Designing a minibinder against UPF0102 protein HNR48_003027

The site on UPF0102 protein HNR48_003027, from Pseudoteredinibacter, combines a helix with a β-strand and mixes nonpolar side chains with charges of both signs. A partner must cover the nonpolar surface while compensating the polar groups that it deprives of water.

Target sequence: MRRQKNTQEQGAEQERLAAGYLRQQGLQLQERNYLCPHGEIDLIMQSESEWVFVEVRSRRLSQFSTALESIGPQKQQRLLRSAEHFLASRQISDAPCRFDVVAISLLPDGRSDIEWLPNAFGA

Starting binder, 67 residues: MRLEVRGVIVQIVYDPERDEYTAYIPEDLKARGREPPPRGRAVTFPASQLPARMAELRAEVEARLAQ

Backbone model:
């Protein structure tokens, strides 16, 4: 019997599940928990043609709210600045990129529900 | 690895750090409307449970396909 996970363990589990899910959709994981002066990016992925910056969130039972509605303008701006910092730190210019959101509900018995919103907001 | 049930693919991924498997199950197994792709589901379980969990996953997918 596994013990109950705390908030930090739940967040790490949600990020692991999101990365695995996105890998199954064809994306390649480049970094996790990227930190910079402007903020943090949960997952940095790459498709064949784009960098994909991913915000991973807990999904509440509010049933029909979308993951898009949970990211406010200030958070979006911090994600944009952090993505720019990442690309600059790798000396990458003019690369196509997008921002995705993945919302995850952790359920009993190791079950999870996953909602993926590609292109959740623009640069 | 993957489990295939009557054309439906369940991807199963091993995590060696935790010695666990995660199975990623498609939400929409059959016909779809014009709606965006449905949400996904996952089940994470200890590697020791793999045979029993694969049987449960197969039965679940077969039951959902019969609806």
């Amino acid at each position: 019997m596994r013990r109950q996970k705390n908030t930090q363990e739940q967040g790490a589990e949600q990020e692991r599940l999101a990365a695995g899910y996105l890998r199954q959709q064809g994306l390649q994981l480049q970094e996790r928990n990227y930190l910079c002066p402007h903020g943090e990016i949960d997952l940095i992925m790459q498709s064949e043609s784009e960098w994909v910056f991913v915000e991973v969130r807990s999904r509440r039972l509010s049933q029909f709210s979308t993951a898009l509605e949970s990211i406010g303008p200030q958070k979006q701006q911090r994600l944009l600045r952090s993505a720019e910092h990442f690309l600059a730190s790798r000396q990458i210019s003019d690369a196509p990129c997008r921002f995705d959101v993945v919302a995850i509900s952790l359920l009993p018995d190791g079950r999870s529900d996953i909602e993926w919103l590609p292109n959740a907001f623009g640069a | 690895m993957r489990l295939e049930v009557r054309g439906v693919i369940v991807q199963i991924v091993y995590d060696p750090e935790r010695d666990e498997y995660t199975a990623y199950i498609p939400e929409d197994l059959k016909a779809r409307g014009r709606e965006p792709p449905p949400r996904g589901r996952a089940v994470t379980f200890p590697a020791s449970q793999l045979p029993a969990r694969m049987a449960e996953l197969r039965a679940e997918v077969e039951a959902r396909l019969a609806q």

All structures and outcomes described here come from computation, and none has been measured in the laboratory. Each candidate is made from, and compared with, the working design, meaning the best one so far. Mutations are always in the binder and are carried forward only where stated.

1. I12L with G40V gives a large predicted gain. Binder G40 already shares a backbone hydrogen bond with target I114; valine keeps it and adds a nonpolar side chain against target Y21 and I114. Binder V13, T22 and Y24 also gain contacts with the target helix. Position 12 has no lasting contact before or after, so valine is the likelier contributor, although the pair is not separated. Both mutations enter the working design.

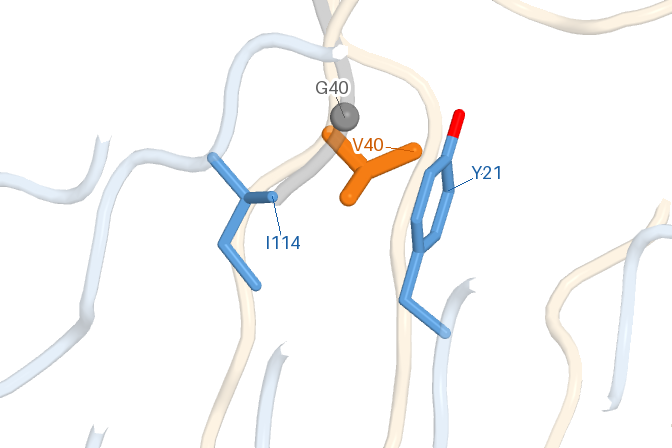
G40V beside target Y21 and I114, with the old side chain gray, the new one orange and target residues blue. Only one of the repeated predictions is pictured each time, with dashes for its possible hydrogen bonds; the text counts only contacts that most of the models share.

2. Together, G33A, R41T, P51E and V61I are predicted to be tolerated, with no clear change. Binder position 41 trades contact with target L107 and D113 for contact with target R111, perhaps an even exchange. The other positions do not engage the target. The working design stands.

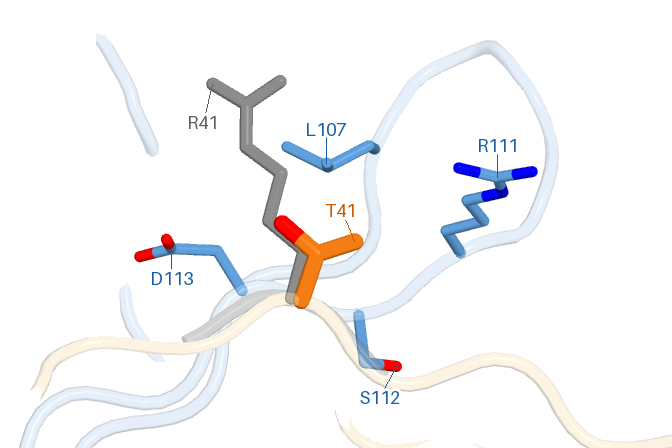
R41T with target L107, R111, S112 and D113.

3. The candidate bearing Q11P and P38Y is superior by the score. Binder P38 only grazes the target, whereas Y38 forms a backbone hydrogen bond with target W116 and rests against W116 and P118. Replacing proline supplies a backbone NH, which plausibly extends the strand pairing, while the ring adds nonpolar contact. Position 11 touches target Q24 either way. Both mutations are kept.

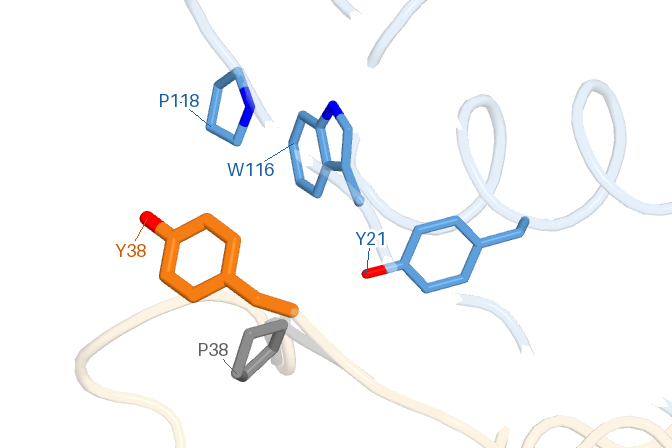
P38Y near target Y21, W116 and P118.

4. R39N and A42Y bring a large predicted loss. N39 gives up the salt bridge to target D113. Y42 keeps its backbone bond to target S112 and reaches target L17, I104 and I114, but binder R18, R41 and V43 lose contacts. The ring may fit only by displacing other parts of the interface.

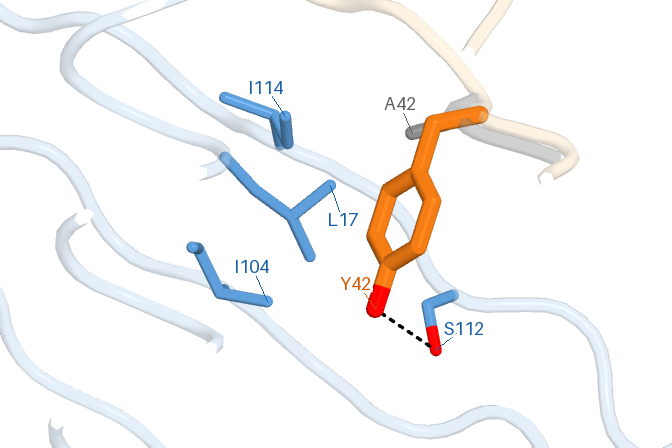
A42Y among target L17, I104, S112 and I114.

5. The set R18N, G33P, R34G and R41T is predicted to be advantageous. N18 removes a positive charge from beside target R16, T41 shifts contact from target L107 to R111, and positions 33 and 34 stay out of the interface. Since R41T was part of the neutral candidate 2, relief of repulsion is an attractive, though unproven, explanation. All four join the working design.

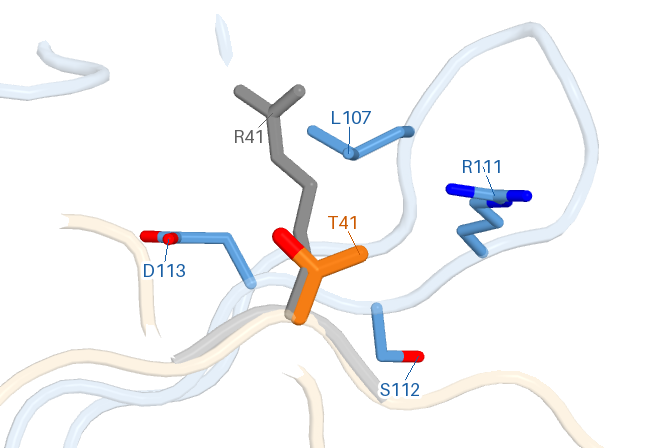
R41T alongside target L107, R111, S112 and D113.

6. Combining Y24F, I25V, V40S and T41S is predicted to be very damaging. F24 still lies against target G20, Y21 and I114, but without the hydroxyl it loses the hydrogen bonds to the backbone of target L17 and Y21. S40 retains strand pairing but forfeits valine's nonpolar contacts, S41 loosens its contact with target R111, and position 25 remains marginal. Several of these losses may contribute.

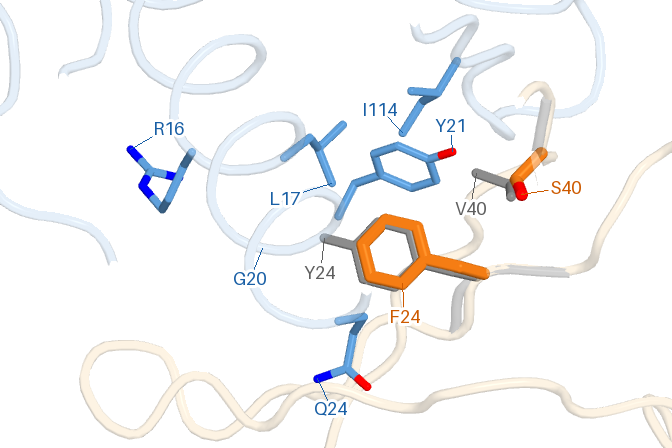
Y24F and V40S with target L17, G20, Y21 and I114.

7. N18Q with E27Q leaves the prediction essentially unchanged. Q27 replaces a like-charge approach to target D113 with a hydrogen bond, and binder T41 also bonds to D113, while binder R39 moves its salt bridge to target E115. Position 18 still only brushes target R16. These polar arrangements appear interchangeable, and neither mutation is adopted.

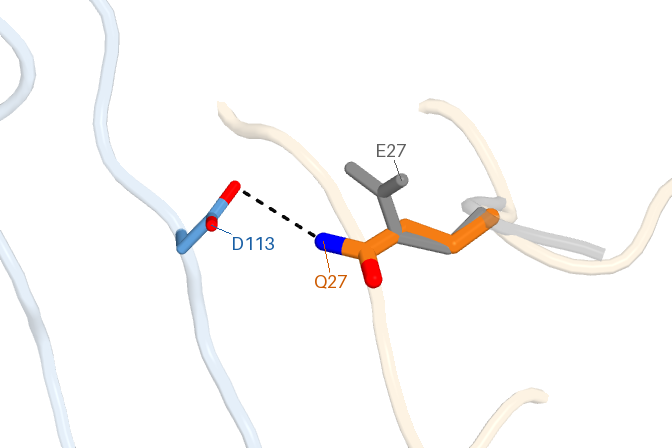
E27Q next to target D113.

8. A large predicted loss follows from E17V, Y24F, E27F and P36F. Position 24 again loses its hydrogen bonds to the target helix. The salt bridge from binder E17 to target R16 also disappears, as does the contact of binder P36 with target W116. Removing the charge near target D113 evidently does not compensate.

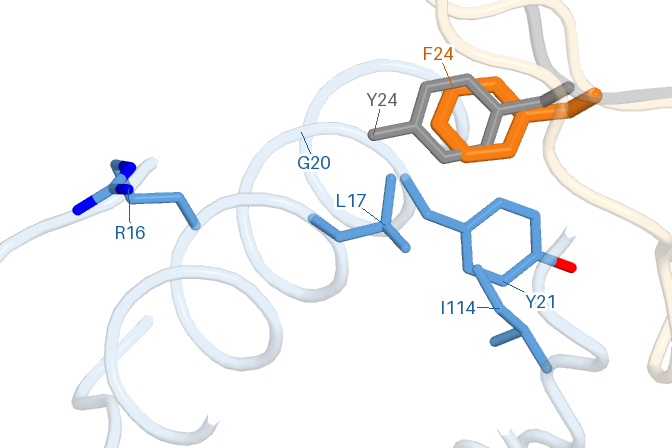
Y24F among target R16, L17, G20, Y21 and I114.

9. With Y24T and T44N, the candidate is far inferior by the score. T24 makes no lasting contact, so both the ring's packing and the hydroxyl's bonds are gone. Position 44 is peripheral in either form, which points to the missing tyrosine: threonine has a hydroxyl too, but probably lacks the reach.

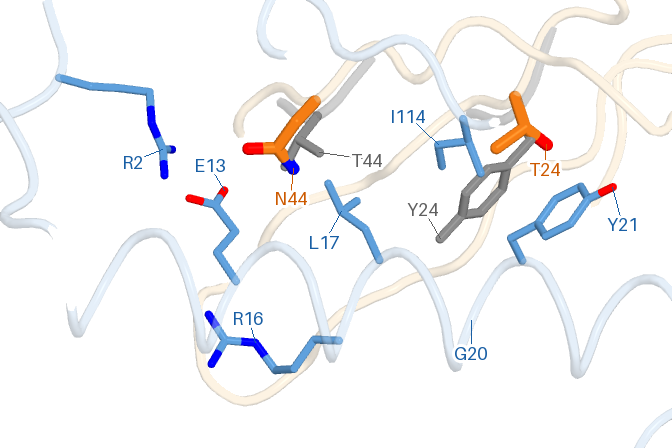
Y24T and T44N with target R2, E13, L17, G20, Y21 and I114.

10. Y24E plus Y38D is predicted to be severely harmful. The binder cannot be placed reliably, so its new contacts are unknown. Both tyrosines lay against largely nonpolar target surface, around Y21 and W116 respectively, where burying carboxylates would presumably be costly.

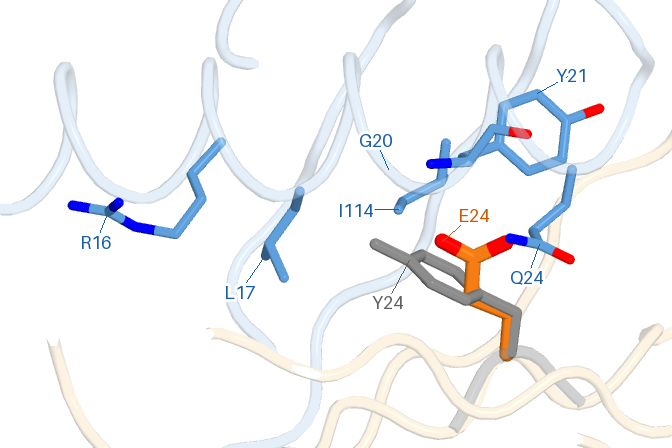
Y24E, laid onto the earlier design's pose, with target L17, G20, Y21 and I114.

11. E17K and N18F are predicted to be harmless but bring no gain. K17 loses the salt bridge to target R16, while F18 settles against that arginine. The new contact may offset the loss, or the bridge may simply matter little. The working design is unchanged.

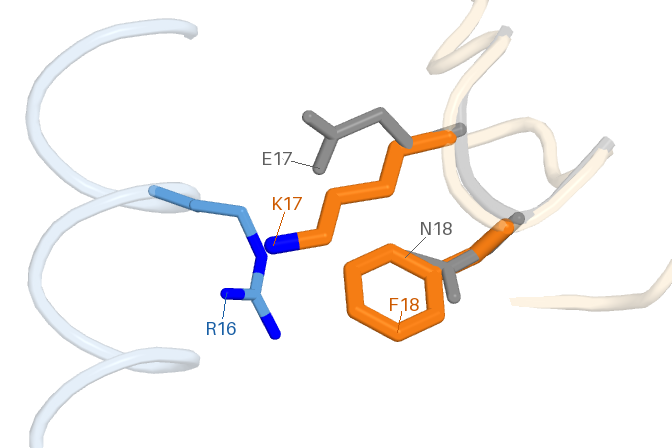
N18F and E17K near target R16.

12. For E27T, P37S, R39M and V43L, the result is a predicted loss. M39 still touches target E115 but cannot form the salt bridge to target D113. S37 keeps its backbone bond to target Y21 yet leaves target Q25, and binder P36 parts from target W116. L43 preserves contact with target R111. Looser loop packing may outweigh the removal of like-charge pairs and a new bond from binder T41 to target D113.

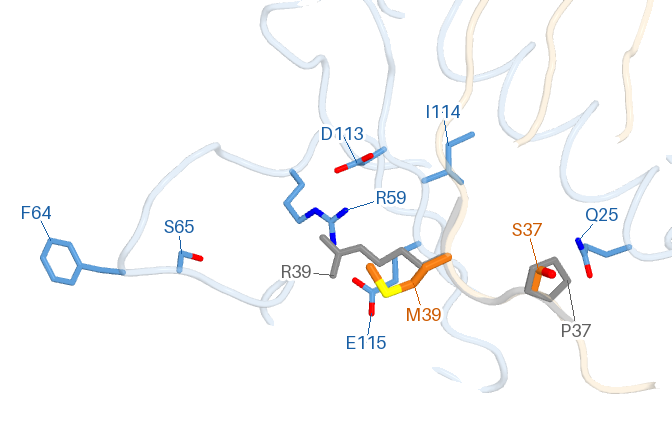
R39M and P37S with target Q25, R59, D113 and E115.

13. E17P, N18H, R39D and A42F together are predicted to be highly damaging. No trustworthy arrangement of the complex emerges, so contacts cannot explain the result. The mutations remove the binder's side of salt bridges to target R16 and D113 and, as in candidate 4, put a bulky ring at position 42.

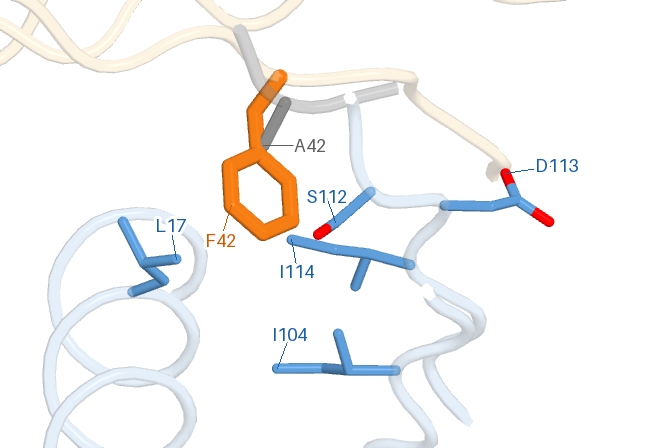
A42F with target L17, I104, S112, D113 and I114.

14. The pair E27K and R39S is predicted to be tolerated, without improvement. S39 loses the salt bridge to target D113 and the unfavorable proximity to target R59. K27 takes over the bridge, and binder T41 adds a hydrogen bond to the same aspartate. Binder R39 thus seems dispensable, at least when another cation stands in. The pair is not retained.

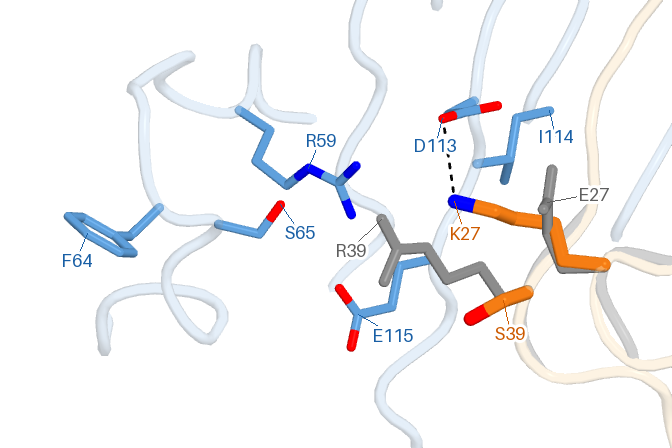
R39S and E27K near target R59, D113, I114 and E115.

15. D15P, Y24F, R39Y and T41I produce a large predicted loss. Salt bridges to target R16 and D113 vanish, and F24 once more packs without bonding to the helix backbone. Y39 gains a hydrogen bond to target E115 and I41 a contact with target D113, apparently too little in return. The missing hydroxyl is a recurring suspect, though it has not been tested alone.

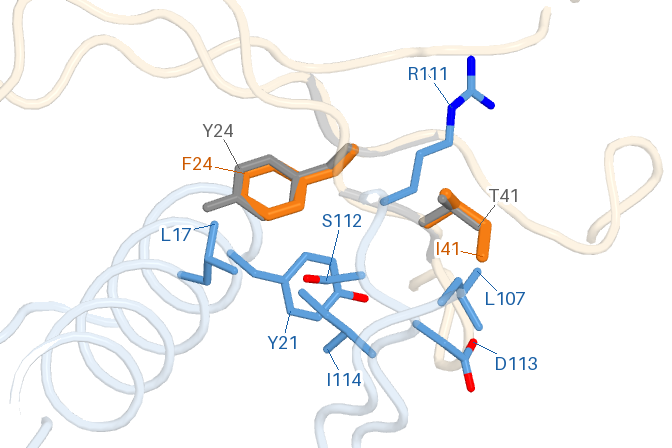
Y24F and T41I with target L17, Y21, R111, D113 and I114.

16. The candidate with T41N and A42D is markedly inferior by the score. D42 adds hydrogen bonds to target S112 and N41 bonds to target D113, but binder positions 41 and 43 both lose contact with target R111. The carboxylate also lies against target L17, where shedding its water may cost more than the new bonds repay.

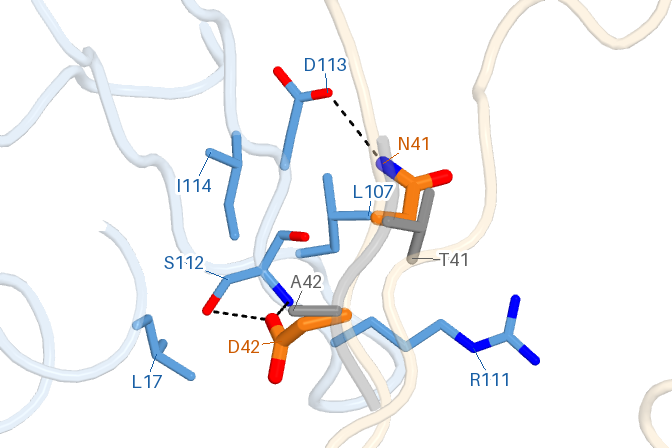
A42D and T41N beside target L17, R111, S112 and D113.

17. V40Q with E60Y is predicted to be strongly harmful. Q40 keeps the backbone bond and touches target Y21, but its side chain no longer fits against target I114. Y60 reduces the salt bridge with target R111 to simple contact. Either could matter; the first echoes the polar substitution in candidate 6.

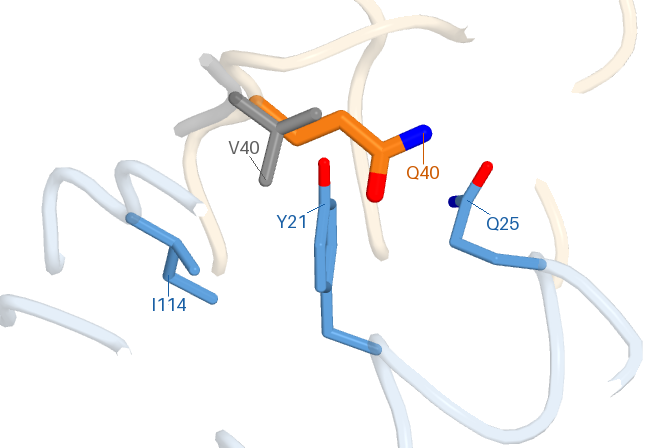
V40Q with target Y21, Q25 and I114.

18. A predicted loss accompanies Y38P and V43E. The restored proline contacts target Y21 and Q25 but surrenders the backbone bond to target W116 and the packing against W116 and P118. E43 gains a salt bridge to target R111, which seems insufficient compensation. This agrees with the reading of candidate 3.

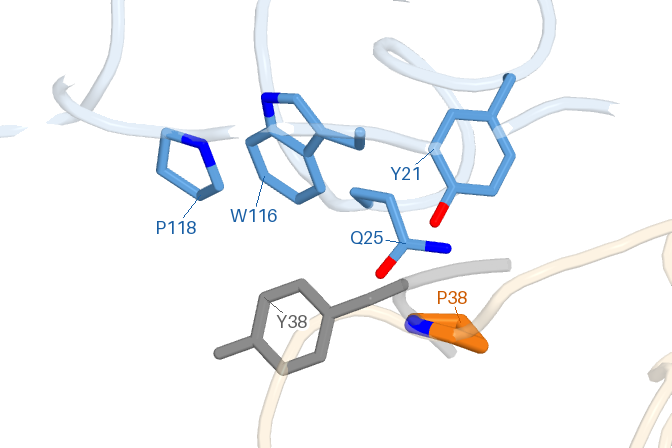
Y38P among target Y21, Q25, W116 and P118.

19. D15N and Y24W are predicted to be damaging. N15 loses its salt bridge to target R16. W24 covers target G20, Y21 and Q24 but lacks tyrosine's bonds to the helix backbone and its contact with target I114, and binder T22 leaves target L17. The loss is milder than in the Y24F candidates, although different accompanying mutations prevent a direct comparison of the rings.

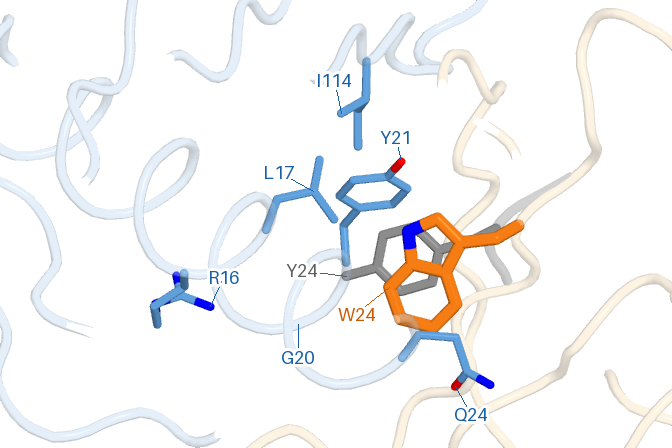
Y24W near target L17, G20, Y21, Q24 and I114.

The best design overall is candidate 5, which carries Q11P, I12L, R18N, G33P, R34G, P38Y, G40V and R41T. It represents a large predicted gain over the start, and its interface is modelled with confidence.

Final sequence: MRLEVRGVIVPLVYDPENDEYTAYIPEDLKARPGEPPYRVTAVTFPASQLPARMAELRAEVEARLAQ

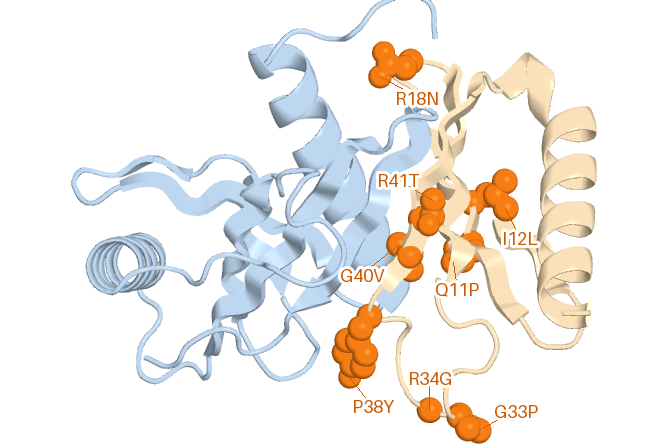
The whole final complex, with the target pale blue, the binder pale orange and side chains that differ from the start as orange spheres.

The predictions favor a binder that pairs with the target strand, with backbone hydrogen bonds from positions 38, 40 and 42 to target W116, I114 and S112. Because mutations came in groups, individual preferences are inferences. Position 38 appears to prefer tyrosine to proline, position 40 a compact nonpolar side chain such as valine, and position 42 the small alanine. Against the target helix, the most consistent preference is for binder Y24, whose ring covers target G20, Y21 and I114 while its hydroxyl bonds to the backbone.

Around this core, the favored design places acidic D15 and E17 near target R16, E60 near target R111 and a cation near target D113, with some room to exchange one peripheral contact for another. The predictions argue against replacing binder Y24, putting polar side chains at 40, putting bulk or negative charge at 42 and, more tentatively, leaving a positive charge at 18 beside target R16.